# Designing a minibinder against the endonuclease YokF

The surface this binder covers is one face of a helix and the loop that follows it, a patch of charged, polar and hydrophobic side chains. It belongs to the SPBc2 prophage-derived endonuclease YokF from Myxococcota. All structures and binding outcomes here come from a model, and none has been measured.

Target sequence: MKVFTWIFAGVAGCALALGCDDGPGADEQGCGPAEATVTRVIDGDTIELDSGERVRYLMIDTPESTIEHECWGEEAKAANEALVAGQTVRLRYDEECTDDYDRLLAYVELSGHEINRVMVERGHACVLHIPPNGDAVADEYETLEYEARMLDKGLWAACDPTPCG

Starting binder, 84 residues: DKEVPATAEILKWTDDSITVHVKVTGTDKEFTLTVPASKPKSVEVKVFQGDTGTFIAFAKATSDDETKLVRMDEDQKERTELPN

A model of the two together, with the target as the first chain:
Amino acid sequence: MKVFTWIFAGVAGCALALGCDDGPGADEQGCGPAEATVTRVIDGDTIELDSGERVRYLMIDTPESTIEHECWGEEAKAANEALVAGQTVRLRYDEECTDDYDRLLAYVELSGHEINRVMVERGHACVLHIPPNGDAVADEYETLEYEARMLDKGLWAACDPTPCG
Amino acid sequence: DKEVPATAEILKWTDDSITVHVKVTGTDKEFTLTVPASKPKSVEVKVFQGDTGTFIAFAKATSDDETKLVRMDEDQKERTELPN
């Protein structure tokens, strides 16, 4: 008994500028490629593509595994690696294409699964909602986090205090 | 923290299920959840409030061999997802 909410309601409106590019592999807003191969996993919520571009996963935040080593940070990175390393993934963008570090902000899909969601479901990430990106799916992502907390998944069982907040 | 204070009363406990009534502290929101579970040993209830202010109640029943979780949103539609 689930309400299935289709998430990407991105309006494909081009501004009067002719910068929109709908070529093969492009998204509706021209943010970046629609598909790409993952060449490196940086941490639990960040990957590097064969283009050299980095992707920051929308809606989630994993514990830090690099500078401030937080509880479950290495585990979140390993889980992300197990899911996507070396794979060709689909990228789906939201309203804002990049963050202040020029990383692509995307939902990452592989084999019919949204990896951002899988990371939350398995207790590797907390929800991080930065509007306007993710406004259509924020309630659904929050519910996934609550379920992971109730089921003592990953960081919710292993960490005290939990690193996500 | 999104978890909010709530109280729970066990209405029924059988070899096949537990039914709890949940009241969100300081509000008029209530939930009645039934968790189907084989010979449950314990039940845990939590309520969370999302960014829009809506409440979602969870009840988790634990047995020797399984854990079962039920959730119910503010309109009291019961939604069940079985854990892996």

Each design makes one mutation in the baseline, the best binder up to that point.

## Gly50Thr

Problem: Binder Gly50, in strand 4, becomes threonine. What does adding a side chain do?

Solution: Predicted affinity is higher, and Gly50Thr enters the baseline. Glycine only grazes target Glu142 and Tyr146, whereas threonine rests against Asp139 and Glu142. Its binder neighbours gain contacts too: Gln49 makes a backbone hydrogen bond to Tyr146, Asp51 lies against Glu142, and Thr52 hydrogen-bonds to Asp139. The side chain probably helps seat this whole segment.

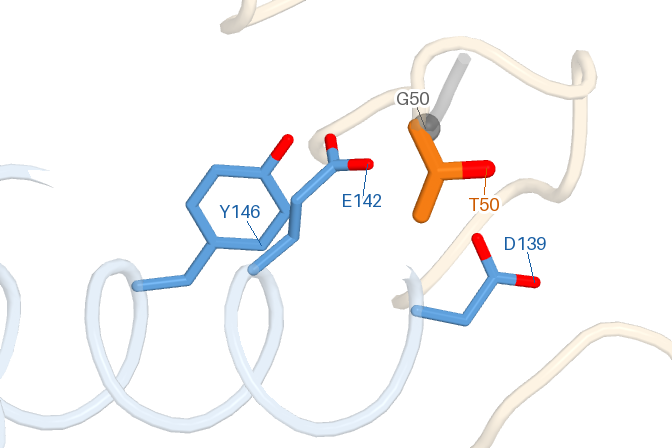
Gly50Thr beside target Asp139, Glu142 and Tyr146, with the old residue gray, the new one orange and the target's residues blue. These views use one predicted model apiece and draw its polar contacts as dashes; some don't hold up in repeat predictions, and the text doesn't count them.

## Ile56His

Problem: How does the binder fare with histidine in place of Ile56, in strand 5?

Solution: It is far less likely to bind, by the model, so the baseline stands. Isoleucine lies against target Thr143 and Tyr146, while the histidine design cannot be placed reliably on the target. A polar ring is probably a poor substitute for a branched hydrocarbon here.

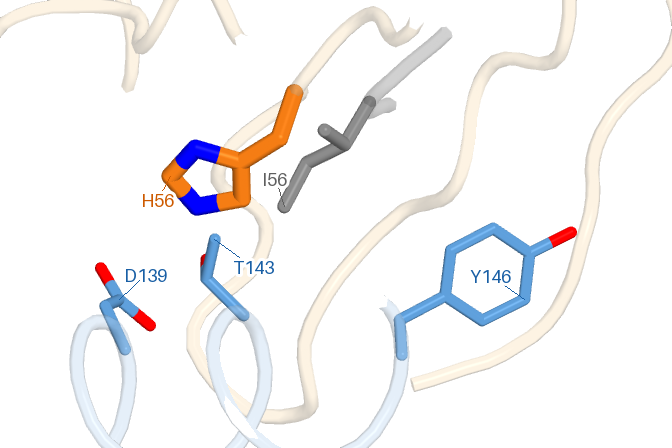
Ile56His with target Asp139, Thr143 and Tyr146.

## Asp51Pro

Problem: Asp51, in a binder loop, becomes proline. Is this expected to help or hurt?

Solution: It is expected to hurt, and Asp51 stays. Despite their like charges, aspartate touches target Glu142 and makes a backbone hydrogen bond to it. Proline, which has no backbone NH, contacts Ala138, Asp139 and Glu142 but loses that bond. Binder Thr52 gains a backbone hydrogen bond to Asp139, yet Thr50, Ile56 and Leu69 lose their packing against target Glu142, Tyr146 and Glu147, respectively. These losses seem to outweigh any relief from repulsion.

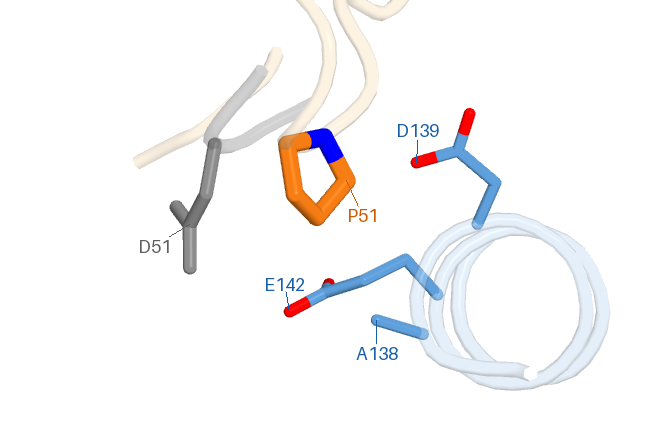
Asp51Pro with target Ala138, Asp139 and Glu142.

## Thr52Ser

Problem: In the same binder loop, Thr52 becomes serine. Does one methyl group matter?

Solution: The design scores above the baseline and replaces it. Serine keeps the hydrogen bond to target Asp139 and gives up threonine's packing against that residue. The hydroxyl appears to be the useful part, though the contacts do not explain why losing the methyl is favorable.

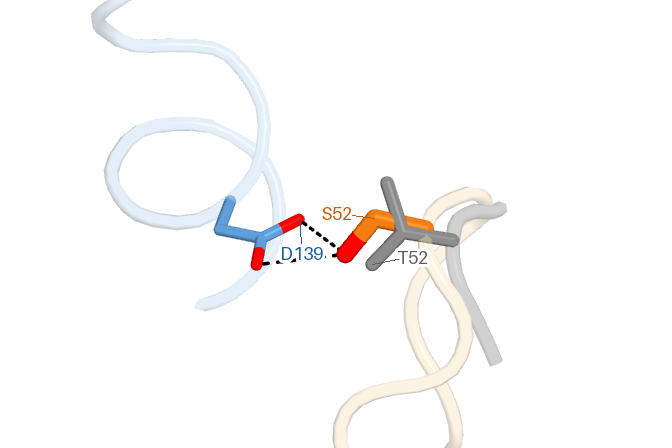
Thr52Ser with target Asp139.

## Lys60Met

Problem: What follows when binder Lys60, in strand 5, becomes methionine?

Solution: Predicted affinity is much lower, and the mutation is dropped. Lysine lies along target Met150, hydrogen-bonds to its backbone and forms a salt bridge with Asp152. With methionine, the model finds no dependable binding arrangement. Methionine has a similar shape but no charged amino group, which suggests that the polar contacts matter.

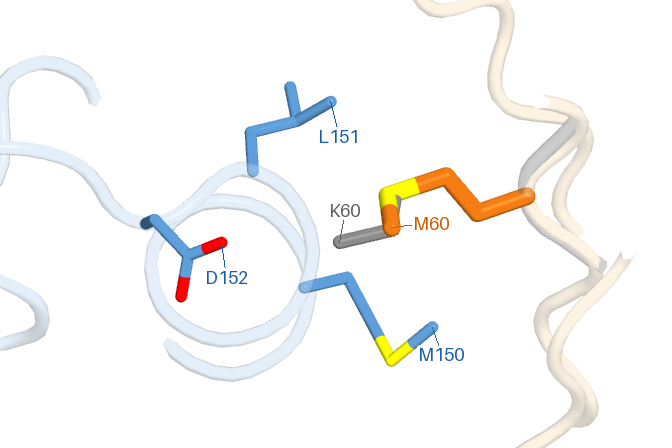
Lys60Met laid onto the baseline's pose, with target Met150, Leu151 and Asp152.

## Phe58Trp

Problem: Binder Phe58, in strand 5, becomes tryptophan. How does a larger ring fare?

Solution: The mutation is predicted to be strongly deleterious, so Phe58 remains. Phenylalanine nestles among target Tyr146, Glu147 and Met150, whereas the tryptophan design has no trustworthy placement. The double ring may be too bulky for that space.

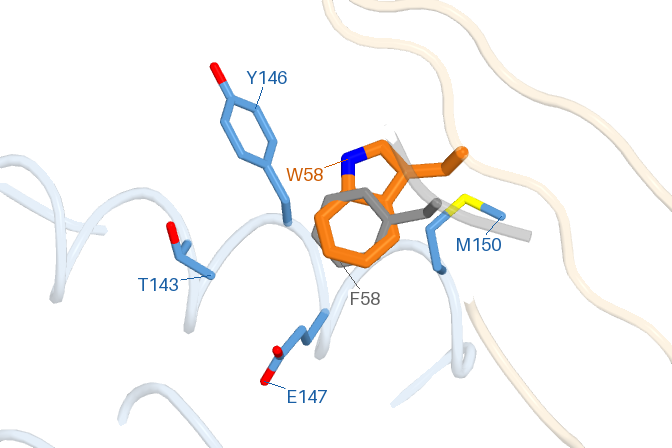
Phe58Trp with target Thr143, Tyr146, Glu147 and Met150.

## Asn84Arg

Problem: The binder's last residue, Asn84, becomes arginine. What is the effect?

Solution: Predicted affinity is about the same, and the baseline is unchanged. Asparagine only brushes target Lys153, while arginine forms a salt bridge with Glu147. An ion pair at a presumably mobile chain end may gain too little to repay the cost of holding it still.

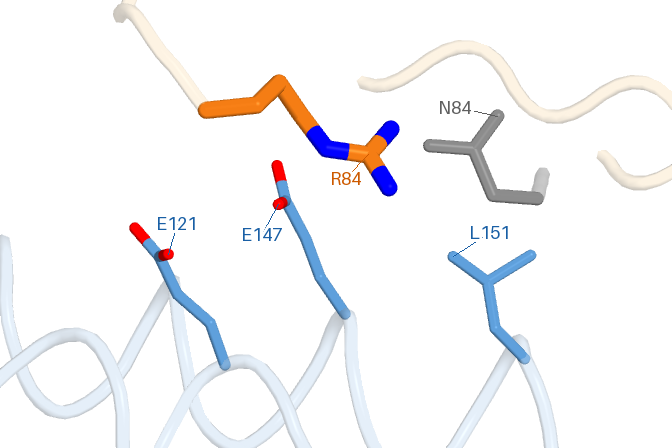
Asn84Arg, with the old binder laid onto the new pose, near target Glu121, Glu147 and Leu151.

## Gln49Phe

Problem: How does phenylalanine compare with the binder's Gln49, in strand 4?

Solution: The design scores far below the baseline and is set aside. The backbone hydrogen bond from position 49 to target Tyr146 survives. However, neighbouring Thr50 loses the hydrogen bond it now has to target Asp139, along with its packing against Asp139 and Glu142. The harm seems indirect, perhaps through a disturbance of the strand.

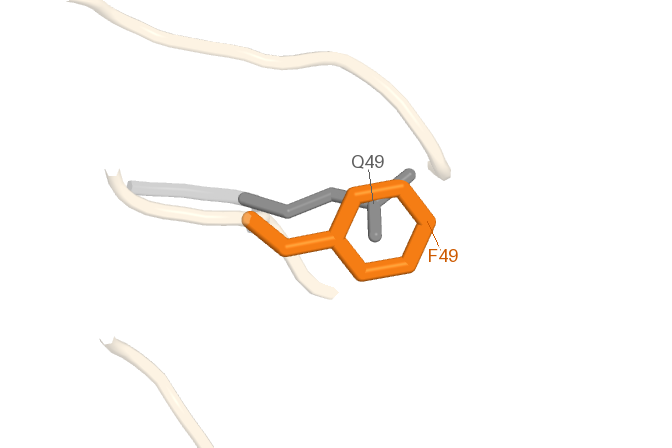
Gln49Phe, with no target residue close enough to be drawn.

## Ser63Thr

Problem: Ser63, in a binder loop, becomes threonine. What does the extra methyl do?

Solution: The mutation is predicted to be neutral and is not carried forward. Neither residue makes lasting contact with the target, so the methyl probably has little to act on.

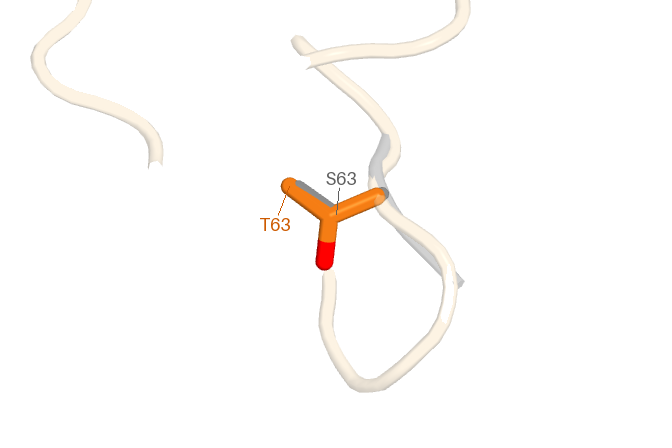
Ser63Thr, with no target residue near enough to show.

## Lys60Arg

Problem: What happens when arginine replaces binder Lys60, in strand 5?

Solution: Predicted affinity is lower, so lysine stays. Arginine makes the same contacts, touching target Met150, hydrogen-bonding to its backbone and pairing with Asp152. The contacts therefore do not explain the drop. It is milder than with methionine, consistent with the positive charge being useful.

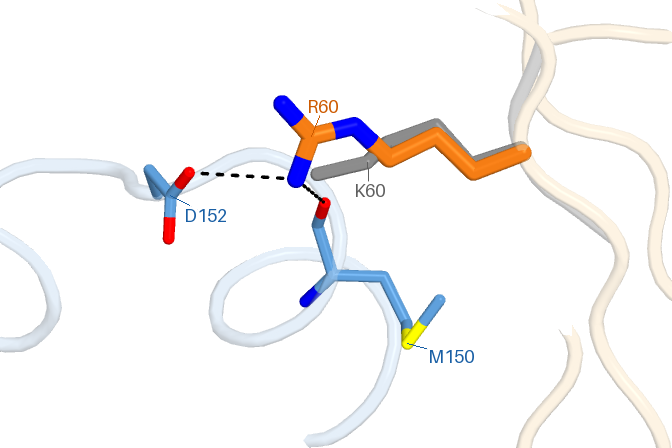
Lys60Arg with target Met150 and Asp152.

## Ile56Thr

Problem: Binder Ile56, in strand 5, becomes threonine, another branched residue. How does it compare?

Solution: By the model, this design is much less likely to bind, and Ile56 is retained. Threonine still meets target Thr143 but loses Tyr146, and the binder shifts. Binder Lys2 and Gln49 also lose their contacts with Tyr146. Binder Phe48 moves off Met150 and picks up Glu142 and Thr143, while Arg71 gains a salt bridge with target Glu140. Together with Ile56His, this suggests that position 56 needs a hydrophobic side chain that reaches Tyr146.

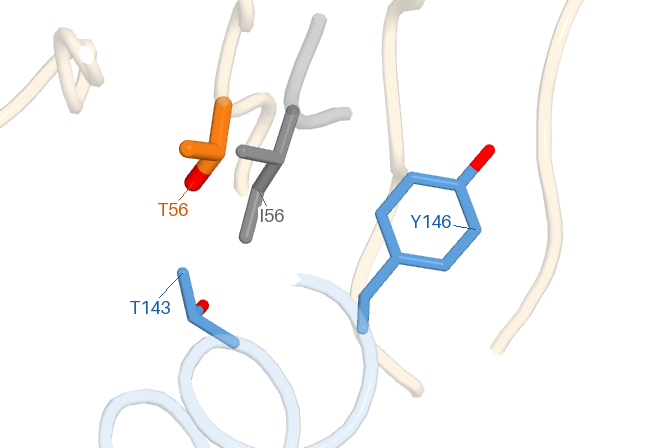
Ile56Thr with target Thr143 and Tyr146.

## Phe58Tyr

Problem: Binder Phe58, in strand 5, becomes tyrosine. What does the added hydroxyl do?

Solution: It is expected to hurt badly, and the baseline holds. The ring still sits against target Tyr146, Glu147 and Met150. Elsewhere, binder Thr50 and Thr54 lose hydrogen bonds to Asp139, and Thr50 comes away from Glu142. As with tryptophan, the site may be unable to take extra bulk without upsetting the fit.

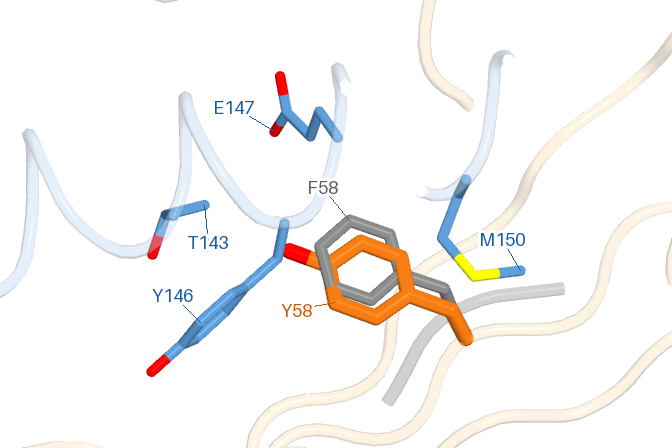
Phe58Tyr with target Thr143, Tyr146, Glu147 and Met150.

## Leu69Ala

Problem: What is the effect of alanine in place of binder Leu69, in strand 6?

Solution: Predicted affinity falls sharply, so leucine is kept. Leucine spans target Glu147, Met150 and Leu151, and without it the model is unsure where the binder sits. A lone methyl is probably too short to cover this largely hydrophobic patch.

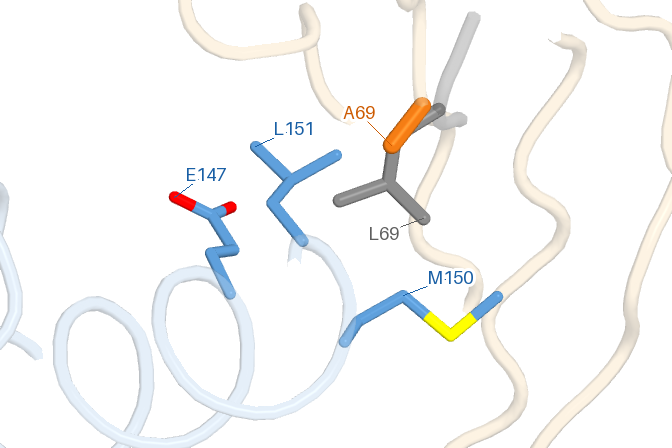
Leu69Ala with target Glu147, Met150 and Leu151.

## Asp1Gly

Problem: The binder's first residue, Asp1, becomes glycine. How does the design respond?

Solution: The mutation is predicted to be beneficial and joins the baseline. Asp1 pairs with target Arg149 in the starting design but has no stable contact by this stage. Glycine makes a backbone hydrogen bond to target Glu142, although binder Lys2 no longer rests on Tyr146. Greater flexibility and the loss of a negative charge may let the chain end approach the glutamate.

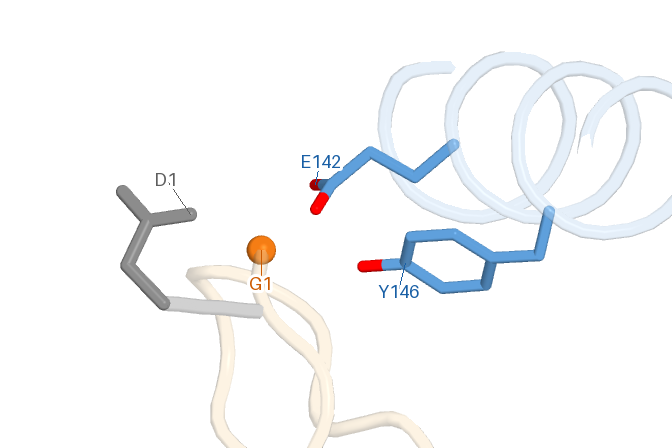
Asp1Gly, with the old binder laid onto the new pose, near target Glu142 and Tyr146.

## Lys60Ile

Problem: How does isoleucine fare in place of binder Lys60, in strand 5?

Solution: It scores far below the baseline, which keeps its lysine. The contacts with target Met150 and Asp152 give way to a complex the model cannot settle on. Like methionine, isoleucine can supply neither the side-chain hydrogen bond nor the salt bridge, a likely reason for both results.

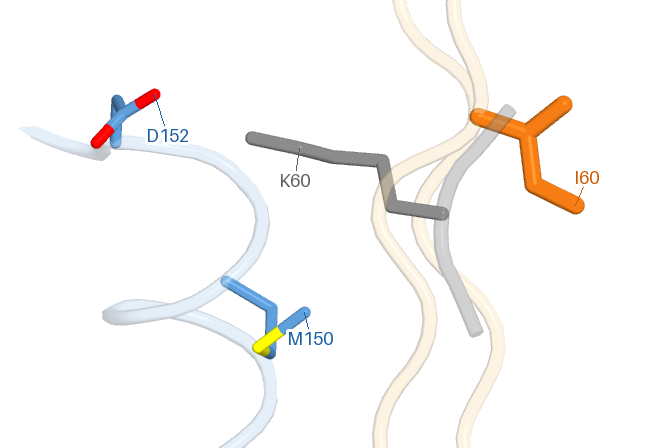
Lys60Ile laid onto the baseline's pose, with target Met150 and Asp152.

## Thr50Arg

Problem: Binder Thr50, in strand 4, becomes arginine. What does a long, charged side chain do here?

Solution: Predicted affinity is higher, and this design becomes the baseline. Arginine keeps threonine's packing against target Asp139 and Glu142. Its hydrogen bond to Asp139 goes to the backbone, and it adds another to Thr143, while binder Gln49 loses its backbone bond to Tyr146. The longer reach probably helps, and the positive charge may suit the acidic surroundings even without a salt bridge.

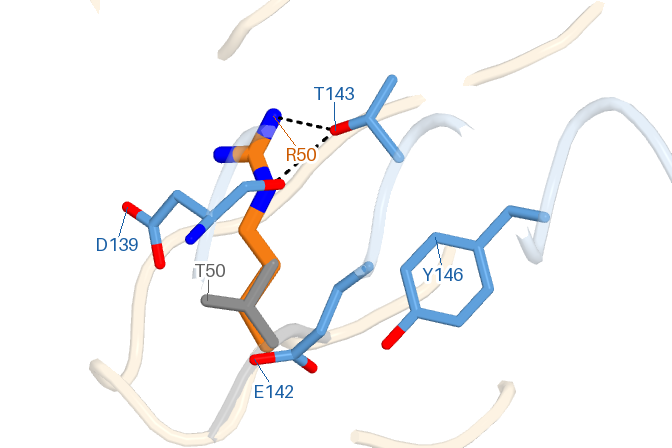
Thr50Arg with target Asp139, Glu142, Thr143 and Tyr146.

## The resulting binder

The best design carries Asp1Gly, Gly50Arg (by way of threonine) and Thr52Ser. Its predicted affinity is far higher than that of the start, and the model is confident of its interface.

Final sequence: GKEVPATAEILKWTDDSITVHVKVTGTDKEFTLTVPASKPKSVEVKVFQRDSGTFIAFAKATSDDETKLVRMDEDQKERTELPN

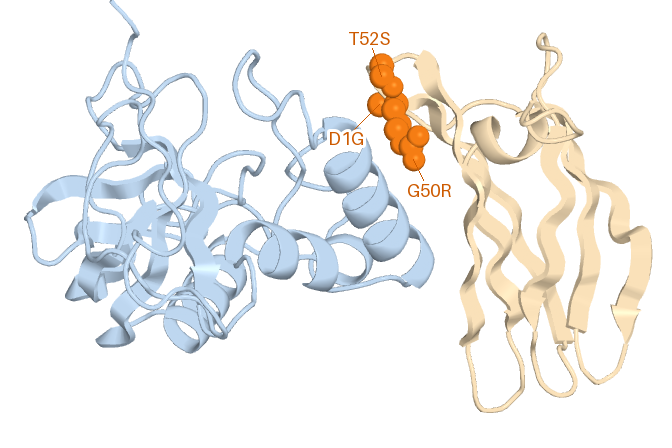
The whole final complex, with the target pale blue, the binder pale orange and the side chains that differ from the start as orange spheres.

## What this target wants from a binder

The predictions favor a closely fitted hydrophobic centre, with binder Phe48, Ile56, Phe58 and Leu69 covering target Tyr146, Met150 and Leu151. Among the residues tried, they prefer isoleucine at 56, an unsubstituted phenyl ring at 58 and the reach of leucine at 69.

Around that centre, they favor positive side chains facing the target's acidic residues. Binder Lys60 pairs with Asp152 and bonds to the Met150 backbone, Arg71 pairs with Glu147, and Arg50 lies across Asp139 and Glu142. A small hydroxyl residue at binder position 52 suits Asp139, and the backbones of Gly1 and Asp51 engage Glu142.

The predictions argue against polar residues at binder position 56, larger rings at 58, a short side chain at 69 and replacing Lys60, especially with an uncharged residue. They also disfavor phenylalanine at 49 and proline at 51, both of which cost position 50 some of its contact with the target helix.